The starting design is a 122-residue nanobody against the C-terminal domain-containing region of a putative gp53-like tail fiber protein from Enterobacteriaceae, and it sits on the target mainly through CDR2 and CDR3. All structures and binding effects described here are computed predictions, not laboratory measurements.

Target sequence: MMPVSRYLCIFINVGFGERLLEADGYFELPGGLLLQWGHGSIHASSAIIQFKKSFNVTPFIVLPHKITTDGRYVTSSDYTLTSFSLYGWNGNGTVNNIDSYTYFALGM

Starting design: QVQLQESGGGLVQPGGSLRLSCSASGSDIKYYTMGWYRQALGKQRELVANIFRRGNTNYIDSVKGRFTISRDNAKNMVYLQMNSLKPEDTAVYFCNAQYNDDSRPGTAEPYWGQGTQVTVSS

Numbering runs sequentially along each chain. In the binder's CDR2, Phe52 rests against target Ile48, Asp78 and Thr80, Arg54 forms a salt bridge with target Asp78, and Asn58 meets target Ile48. The binder's Gln98, Pro110 and framework Trp112 gather around target Leu81. Each step changes the parent, meaning the best design so far.

## Step 1

Does N50F bring about stronger predicted binding than the parent's?

Result: No, predicted binding weakens. Binder Asn50 only grazes target Thr80, Thr82 and Ser83, and with phenylalanine there the nanobody cannot be placed reliably. The ring may be too bulky for this polar patch.

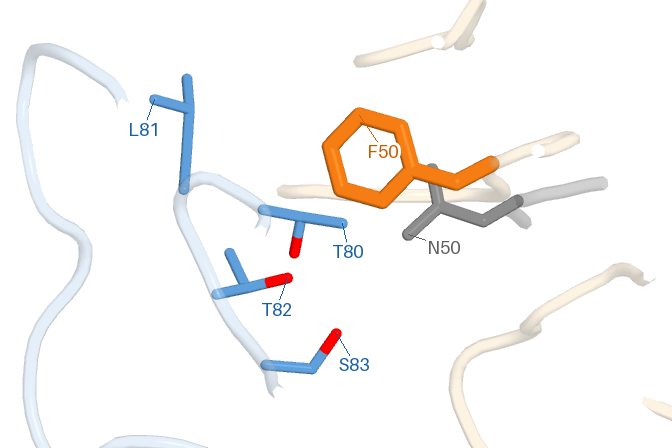
N50F beside target Thr80, Leu81, Thr82 and Ser83, with the old side chain gray, the new one orange and target residues blue. Throughout, dashed lines are the polar contacts of just the one model drawn; the text goes by what most predictions agree on, which may be fewer bonds.

## Step 2

What's the likely effect of R53N+P110A?

Result: A predicted loss in binding. Binder Arg53 has no steady partner, while Pro110 lies against target Val57 and Leu81. The variant's position is uncertain, but alanine may cover that hydrophobic pair less well.

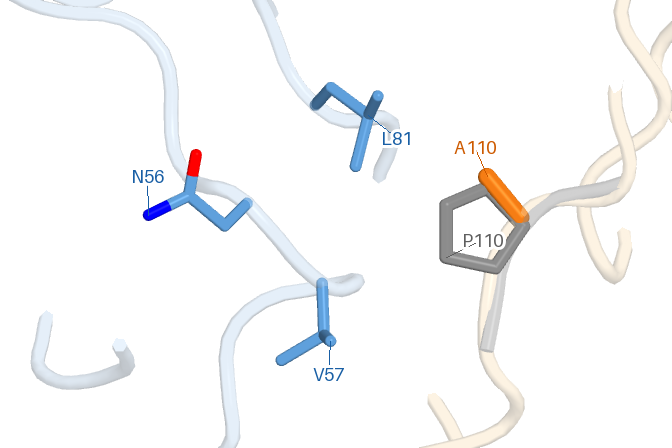
P110A laid onto the parent's pose, near target Asn56, Val57 and Leu81.

## Step 3

What is the expected affinity change for Q98T?

Result: A predicted decrease. Binder Gln98 contacts target Thr80 and Leu81 and hydrogen-bonds to the latter's backbone. No dependable pose emerges with threonine, which is probably too short to make that bond.

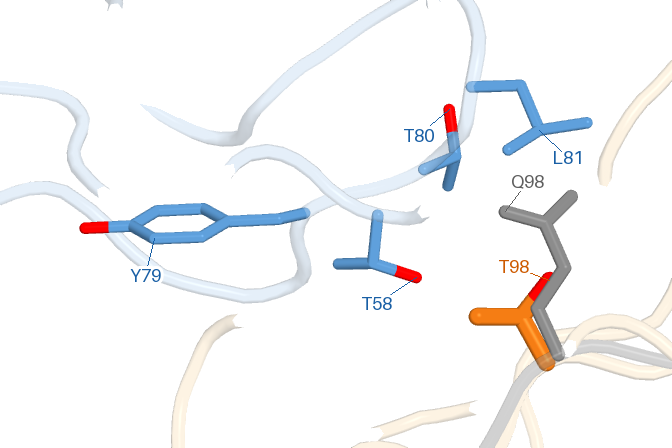
Q98T with target Thr58, Tyr79, Thr80 and Leu81.

## Step 4

Should D102V+E109S be avoided?

Result: Not necessarily; it is predicted to be neutral, and the parent stays. Binder Val102 loses the aspartate's faint contact with target Ser77 and Asp78, while Ser109 brushes target Val57 as glutamate did. Neither original side chain seems to contribute much.

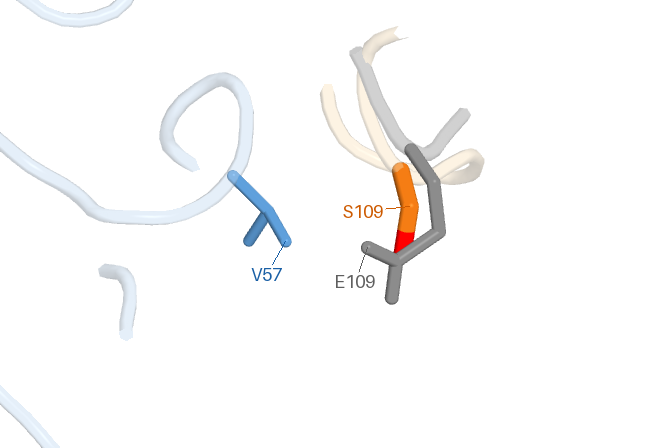
E109S beside target Val57.

## Step 5

Is N56R+G106D predicted to bind less well than the parent?

Result: No, about as well, and neither change is kept. Binder Arg56 gains contact with target Ile48. Asp106 loses glycine's backbone hydrogen bond to target Thr58, but binder Ala108 now bonds there and meets target Val57, so gains and losses may cancel.

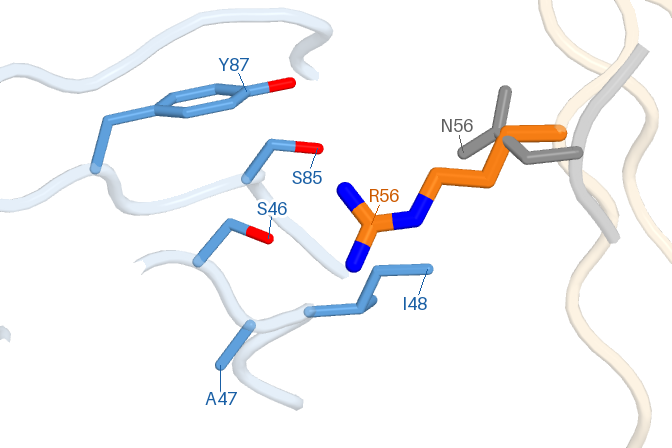
N56R near target Ser46, Ala47, Ile48, Ser85 and Tyr87.

## Step 6

Does T33I bring about stronger predicted binding?

Result: Yes, modelled binding strengthens, and the variant becomes the parent. Binder Thr33 hardly reaches target Thr80, whereas isoleucine packs against both it and target Asp78. A slightly larger, still branched side chain appears to fill a gap.

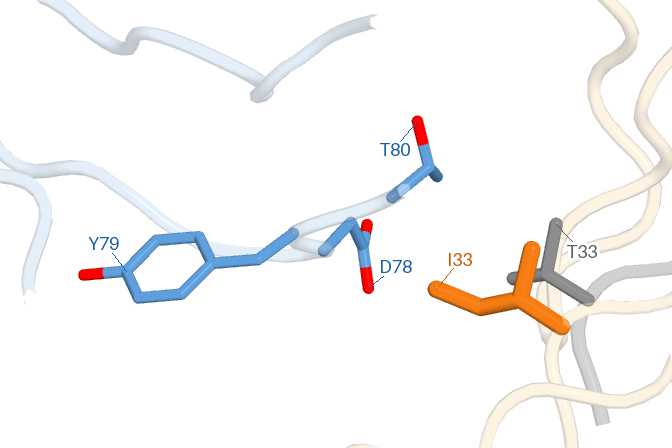
T33I with target Asp78, Tyr79 and Thr80.

## Step 7

What's the likely effect of N96S+T107D?

Result: A large predicted loss in binding. Binder Asn96 skims target Leu81, and Thr107 makes a backbone hydrogen bond to target Thr58. Aspartate might unsettle that stretch of CDR3, but with two changes and no reliable pose, the cause remains open.

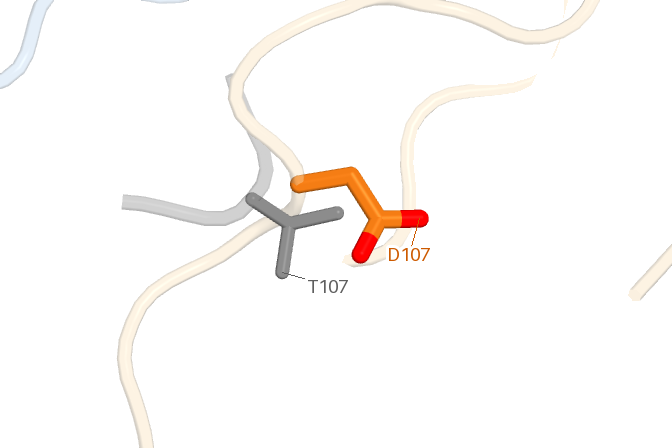
T107D, with no target residue close enough to be drawn.

## Step 8

What is the expected affinity change for R54F+P110A?

Result: A large predicted decrease. Binder Arg54 makes a salt bridge with target Asp78 and a hydrogen bond to target Tyr87, neither possible for phenylalanine's ring. Binder Pro110 leans on target Val57. The variant has no trustworthy placement, and either change could be responsible.

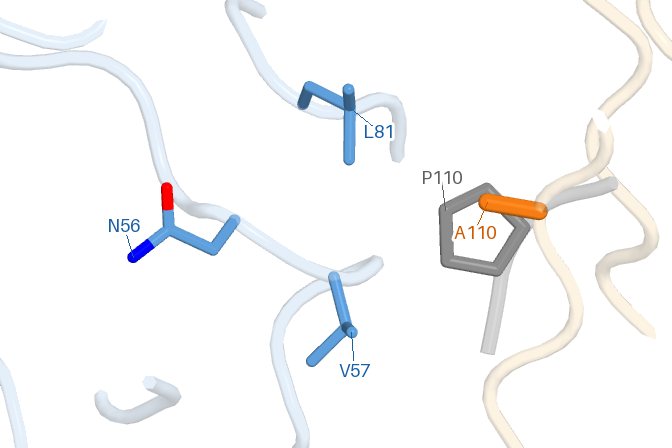
P110A near target Asn56, Val57 and Leu81.

## Step 9

Should D102G+P110G be avoided?

Result: Yes, predicted binding drops sharply. Binder Asp102 sits near the like-charged target Asp78, so removing it ought to ease repulsion. However, glycine lacks the ring that Pro110 sets against target Val57, and two glycines may loosen CDR3. The resulting pose is uncertain.

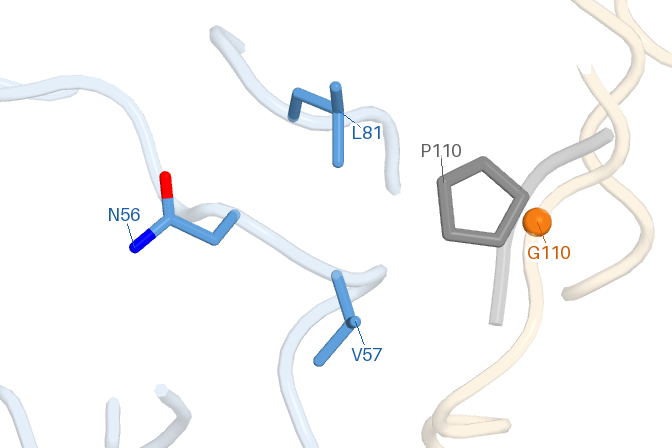
P110G near target Asn56, Val57 and Leu81.

## Step 10

Is F52Y+A108V predicted to bind less well than the parent?

Result: Yes, less well. Binder Phe52 nestles among target Ile48, Asp78 and Thr80, while Ala108 lightly touches target Val57, Thr58 and Phe60. Either larger replacement could crowd its site, though there is no firm pose to confirm this.

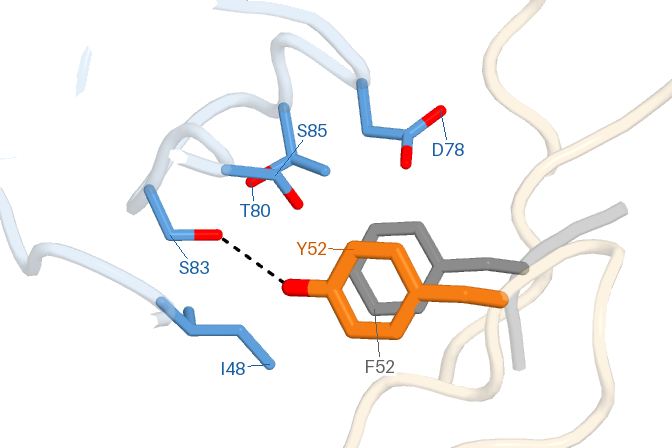
F52Y among target Ile48, Asp78, Thr80, Ser83 and Ser85.

## Step 11

Does I33F bring about stronger predicted binding?

Result: No, modelled binding weakens greatly. Binder Ile33 fits against target Asp78 and Thr80, while phenylalanine yields no convincing arrangement. The space that suits isoleucine is probably too tight for a ring.

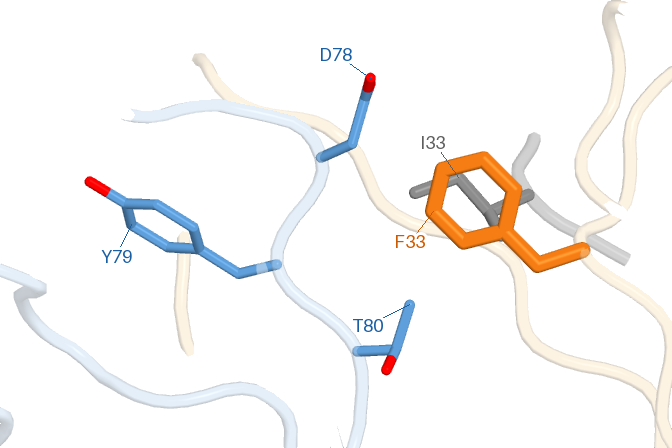
I33F with target Asp78, Tyr79 and Thr80.

## Step 12

What's the likely effect of N58D+P105F?

Result: A predicted gain in binding, and both changes carry forward. Binder Asp58 keeps the contact with target Ile48 and adds a hydrogen bond to target Gln50, whose amide suits a carboxylate. Binder position 105 has no steady contact before or after, but replacing its proline may help Ala108 form its new backbone hydrogen bond to target Thr58. Either change could account for the gain.

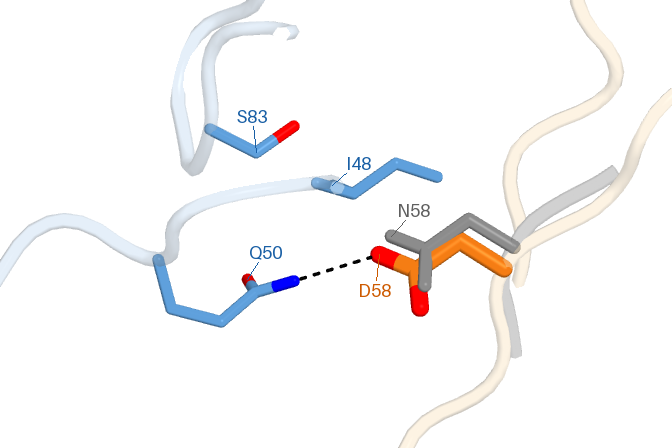
N58D with target Ile48, Gln50 and Ser83.

## Step 13

What is the expected affinity change for N96L+Q98E?

Result: A predicted increase, so both changes are kept. Binder Leu96 makes hydrophobic contact with target Leu81, which asparagine scarcely reached. Glu98 preserves glutamine's interactions with target Thr80 and Leu81 and adds a hydrogen bond to target Thr58. Binder Tyr37 also meets target Thr82. The contributions of the two changes cannot be separated.

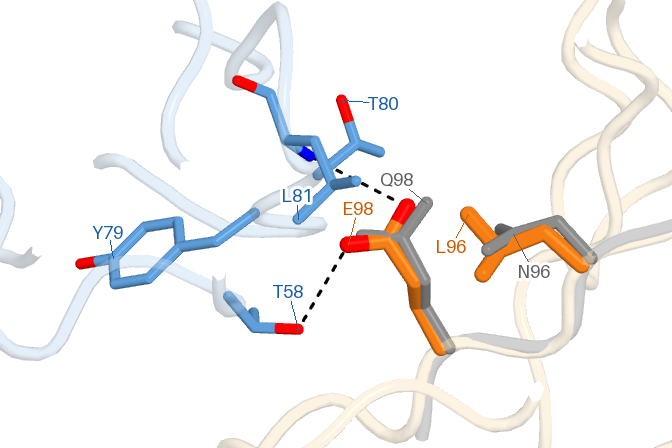
N96L+Q98E with target Thr58, Tyr79, Thr80 and Leu81.

## Step 14

Should N50S+F52L be avoided?

Result: Yes, predicted binding falls steeply. Binder Asn50 makes only marginal contacts, but Phe52 spans target Ile48, Asp78 and Thr80. Losing that flat ring is a plausible cause, although the variant cannot be positioned with confidence.

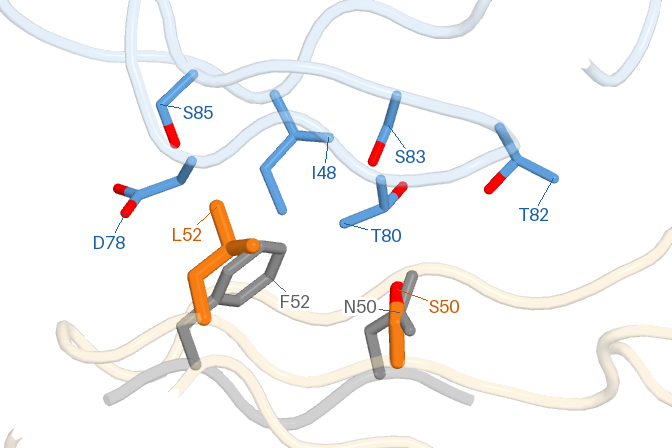
N50S+F52L near target Ile48, Asp78, Thr80, Thr82 and Ser83.

## Step 15

Is I33Y+A108G predicted to bind less well than the parent?

Result: Yes, far less well, and its pose is unreliable. Tyrosine may overfill binder Ile33's space beside target Asp78 and Thr80. Binder Ala108 now lies against target Val57, Thr58 and Phe60, with backbone hydrogen bonds to that threonine. Glycine removes its methyl group and may loosen those bonds.

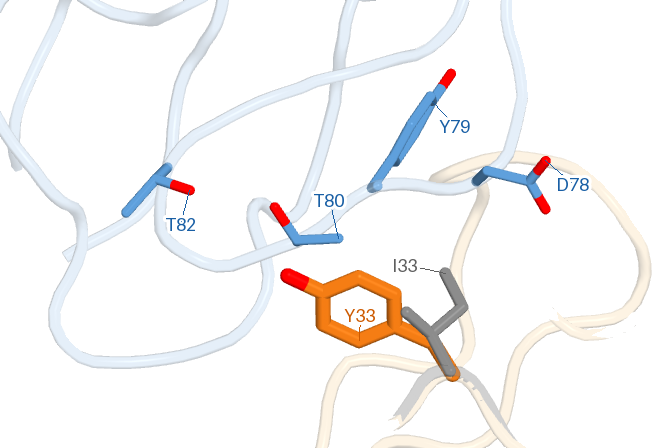
I33Y laid onto the parent's pose, with target Asp78, Tyr79, Thr80 and Thr82.

## Step 16

Does E98M bring about stronger predicted binding?

Result: No, computed binding is much weaker. Binder Glu98 hydrogen-bonds to target Thr58 and the backbone of target Leu81. Methionine has similar reach but gives no dependable pose, suggesting that the polar tip matters.

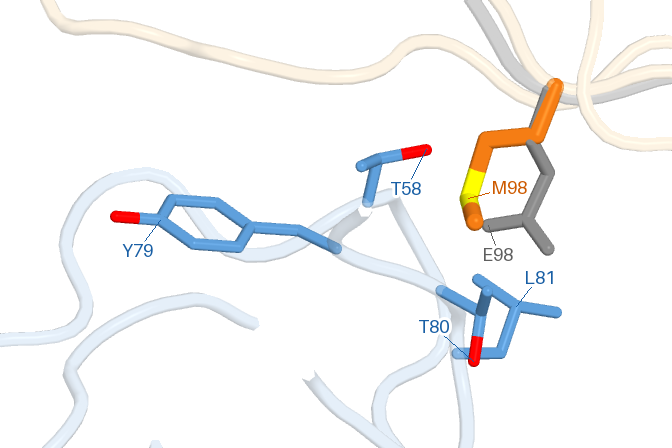
E98M laid onto the parent's pose, with target Thr58, Tyr79, Thr80 and Leu81.

## Step 17

What's the likely effect of I33L+N50E?

Result: A large predicted loss in binding, with the placement left uncertain. Leucine branches differently from binder Ile33 and may fit target Asp78 and Thr80 poorly. Alternatively, the length and charge of Glu50 may be unwelcome where asparagine just brushed target Thr80, Thr82 and Ser83.

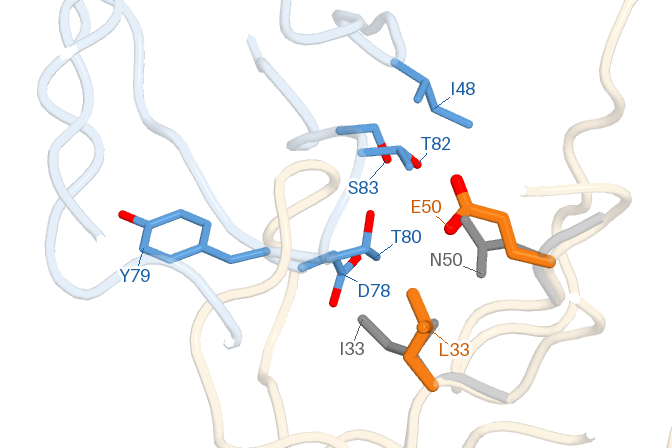
I33L+N50E near target Asp78, Thr80, Thr82 and Ser83.

## Step 18

What is the expected affinity change for L96I+N100M?

Result: A predicted decrease. Binder Ile96 retains contact with target Leu81, and binder Pro110 joins it. Met100 spreads over target Ser77, Asp78 and Tyr79 but loses asparagine's hydrogen bond to that tyrosine's backbone. The extra packing may not repay the lost bond.

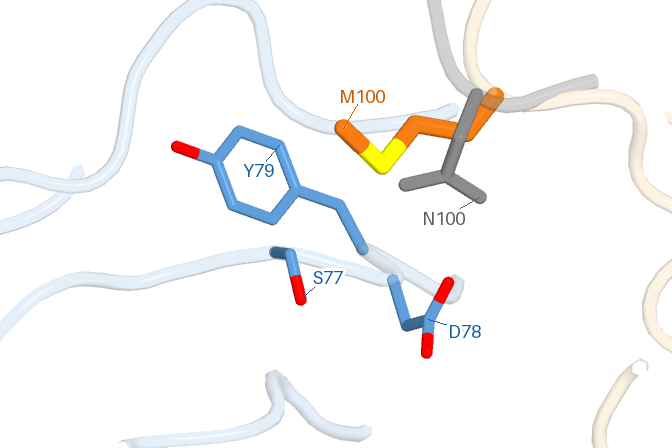
N100M with target Ser77, Asp78 and Tyr79.

## Step 19

Should R53K+D102Y be avoided?

Result: No, it boosts predicted binding, and both changes are kept. Binder Asp102 has no steady partner in the parent, whereas Tyr102 rests on target Phe60 and hydrogen-bonds to the backbone of target Pro59. Binder Lys53 only grazes target Asp78, giving up the salt bridge Arg53 had come to make, and binder Tyr37 leaves target Thr82. Tyrosine's contacts plausibly outweigh these losses, though neither change is tested alone.

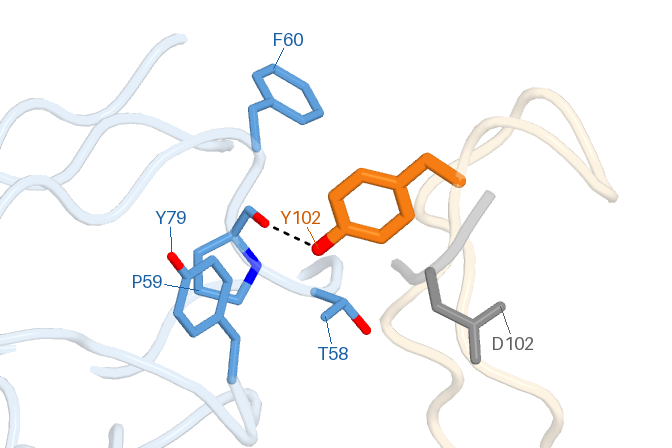
D102Y, with the old binder laid onto the new pose, near target Thr58, Pro59, Phe60 and Tyr79.

## The resulting design

The best design comes from step 19 and carries T33I+R53K+N58D+N96L+Q98E+D102Y+P105F. It is predicted to bind far better than the start, with a confidently modelled interface.

Final sequence: QVQLQESGGGLVQPGGSLRLSCSASGSDIKYYIMGWYRQALGKQRELVANIFKRGNTDYIDSVKGRFTISRDNAKNMVYLQMNSLKPEDTAVYFCLAEYNDYSRFGTAEPYWGQGTQVTVSS

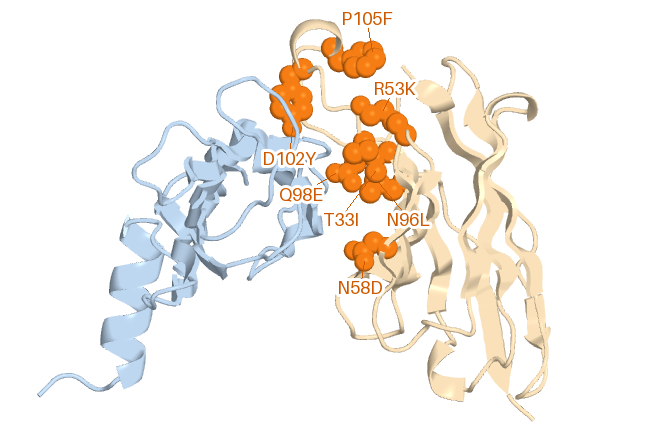
The whole final complex, with the target pale blue, the binder pale orange and side chains that differ from the start as orange spheres.

## What does this target want from a binder?

The predictions favor hydrophobic cover around the target loop from Asp78 to Thr82. Binder Tyr37, Leu96 and Trp112 surround target Leu81, binder Ile33 fits against target Asp78 and Thr80, and the ring of binder Phe52 bridges target Ile48 and Asp78.

They also favor well-placed polar groups: a long hydrogen-bonding side chain at binder position 98, Asn100 against the backbone of target Asp78 and Tyr79, and Asp58 beside target Gln50. Along target Val57 to Phe60, the favored binder offers a small Ala108 with backbone hydrogen bonds, a rigid Pro110 and an aromatic Tyr102.

On the binder, the predictions argue most directly against phenylalanine at 33 or 50 and a short or nonpolar side chain at 98. Replacing Phe52, Arg54, Asn100, Ala108 or Pro110 also looks unfavorable, although that evidence comes only from paired changes.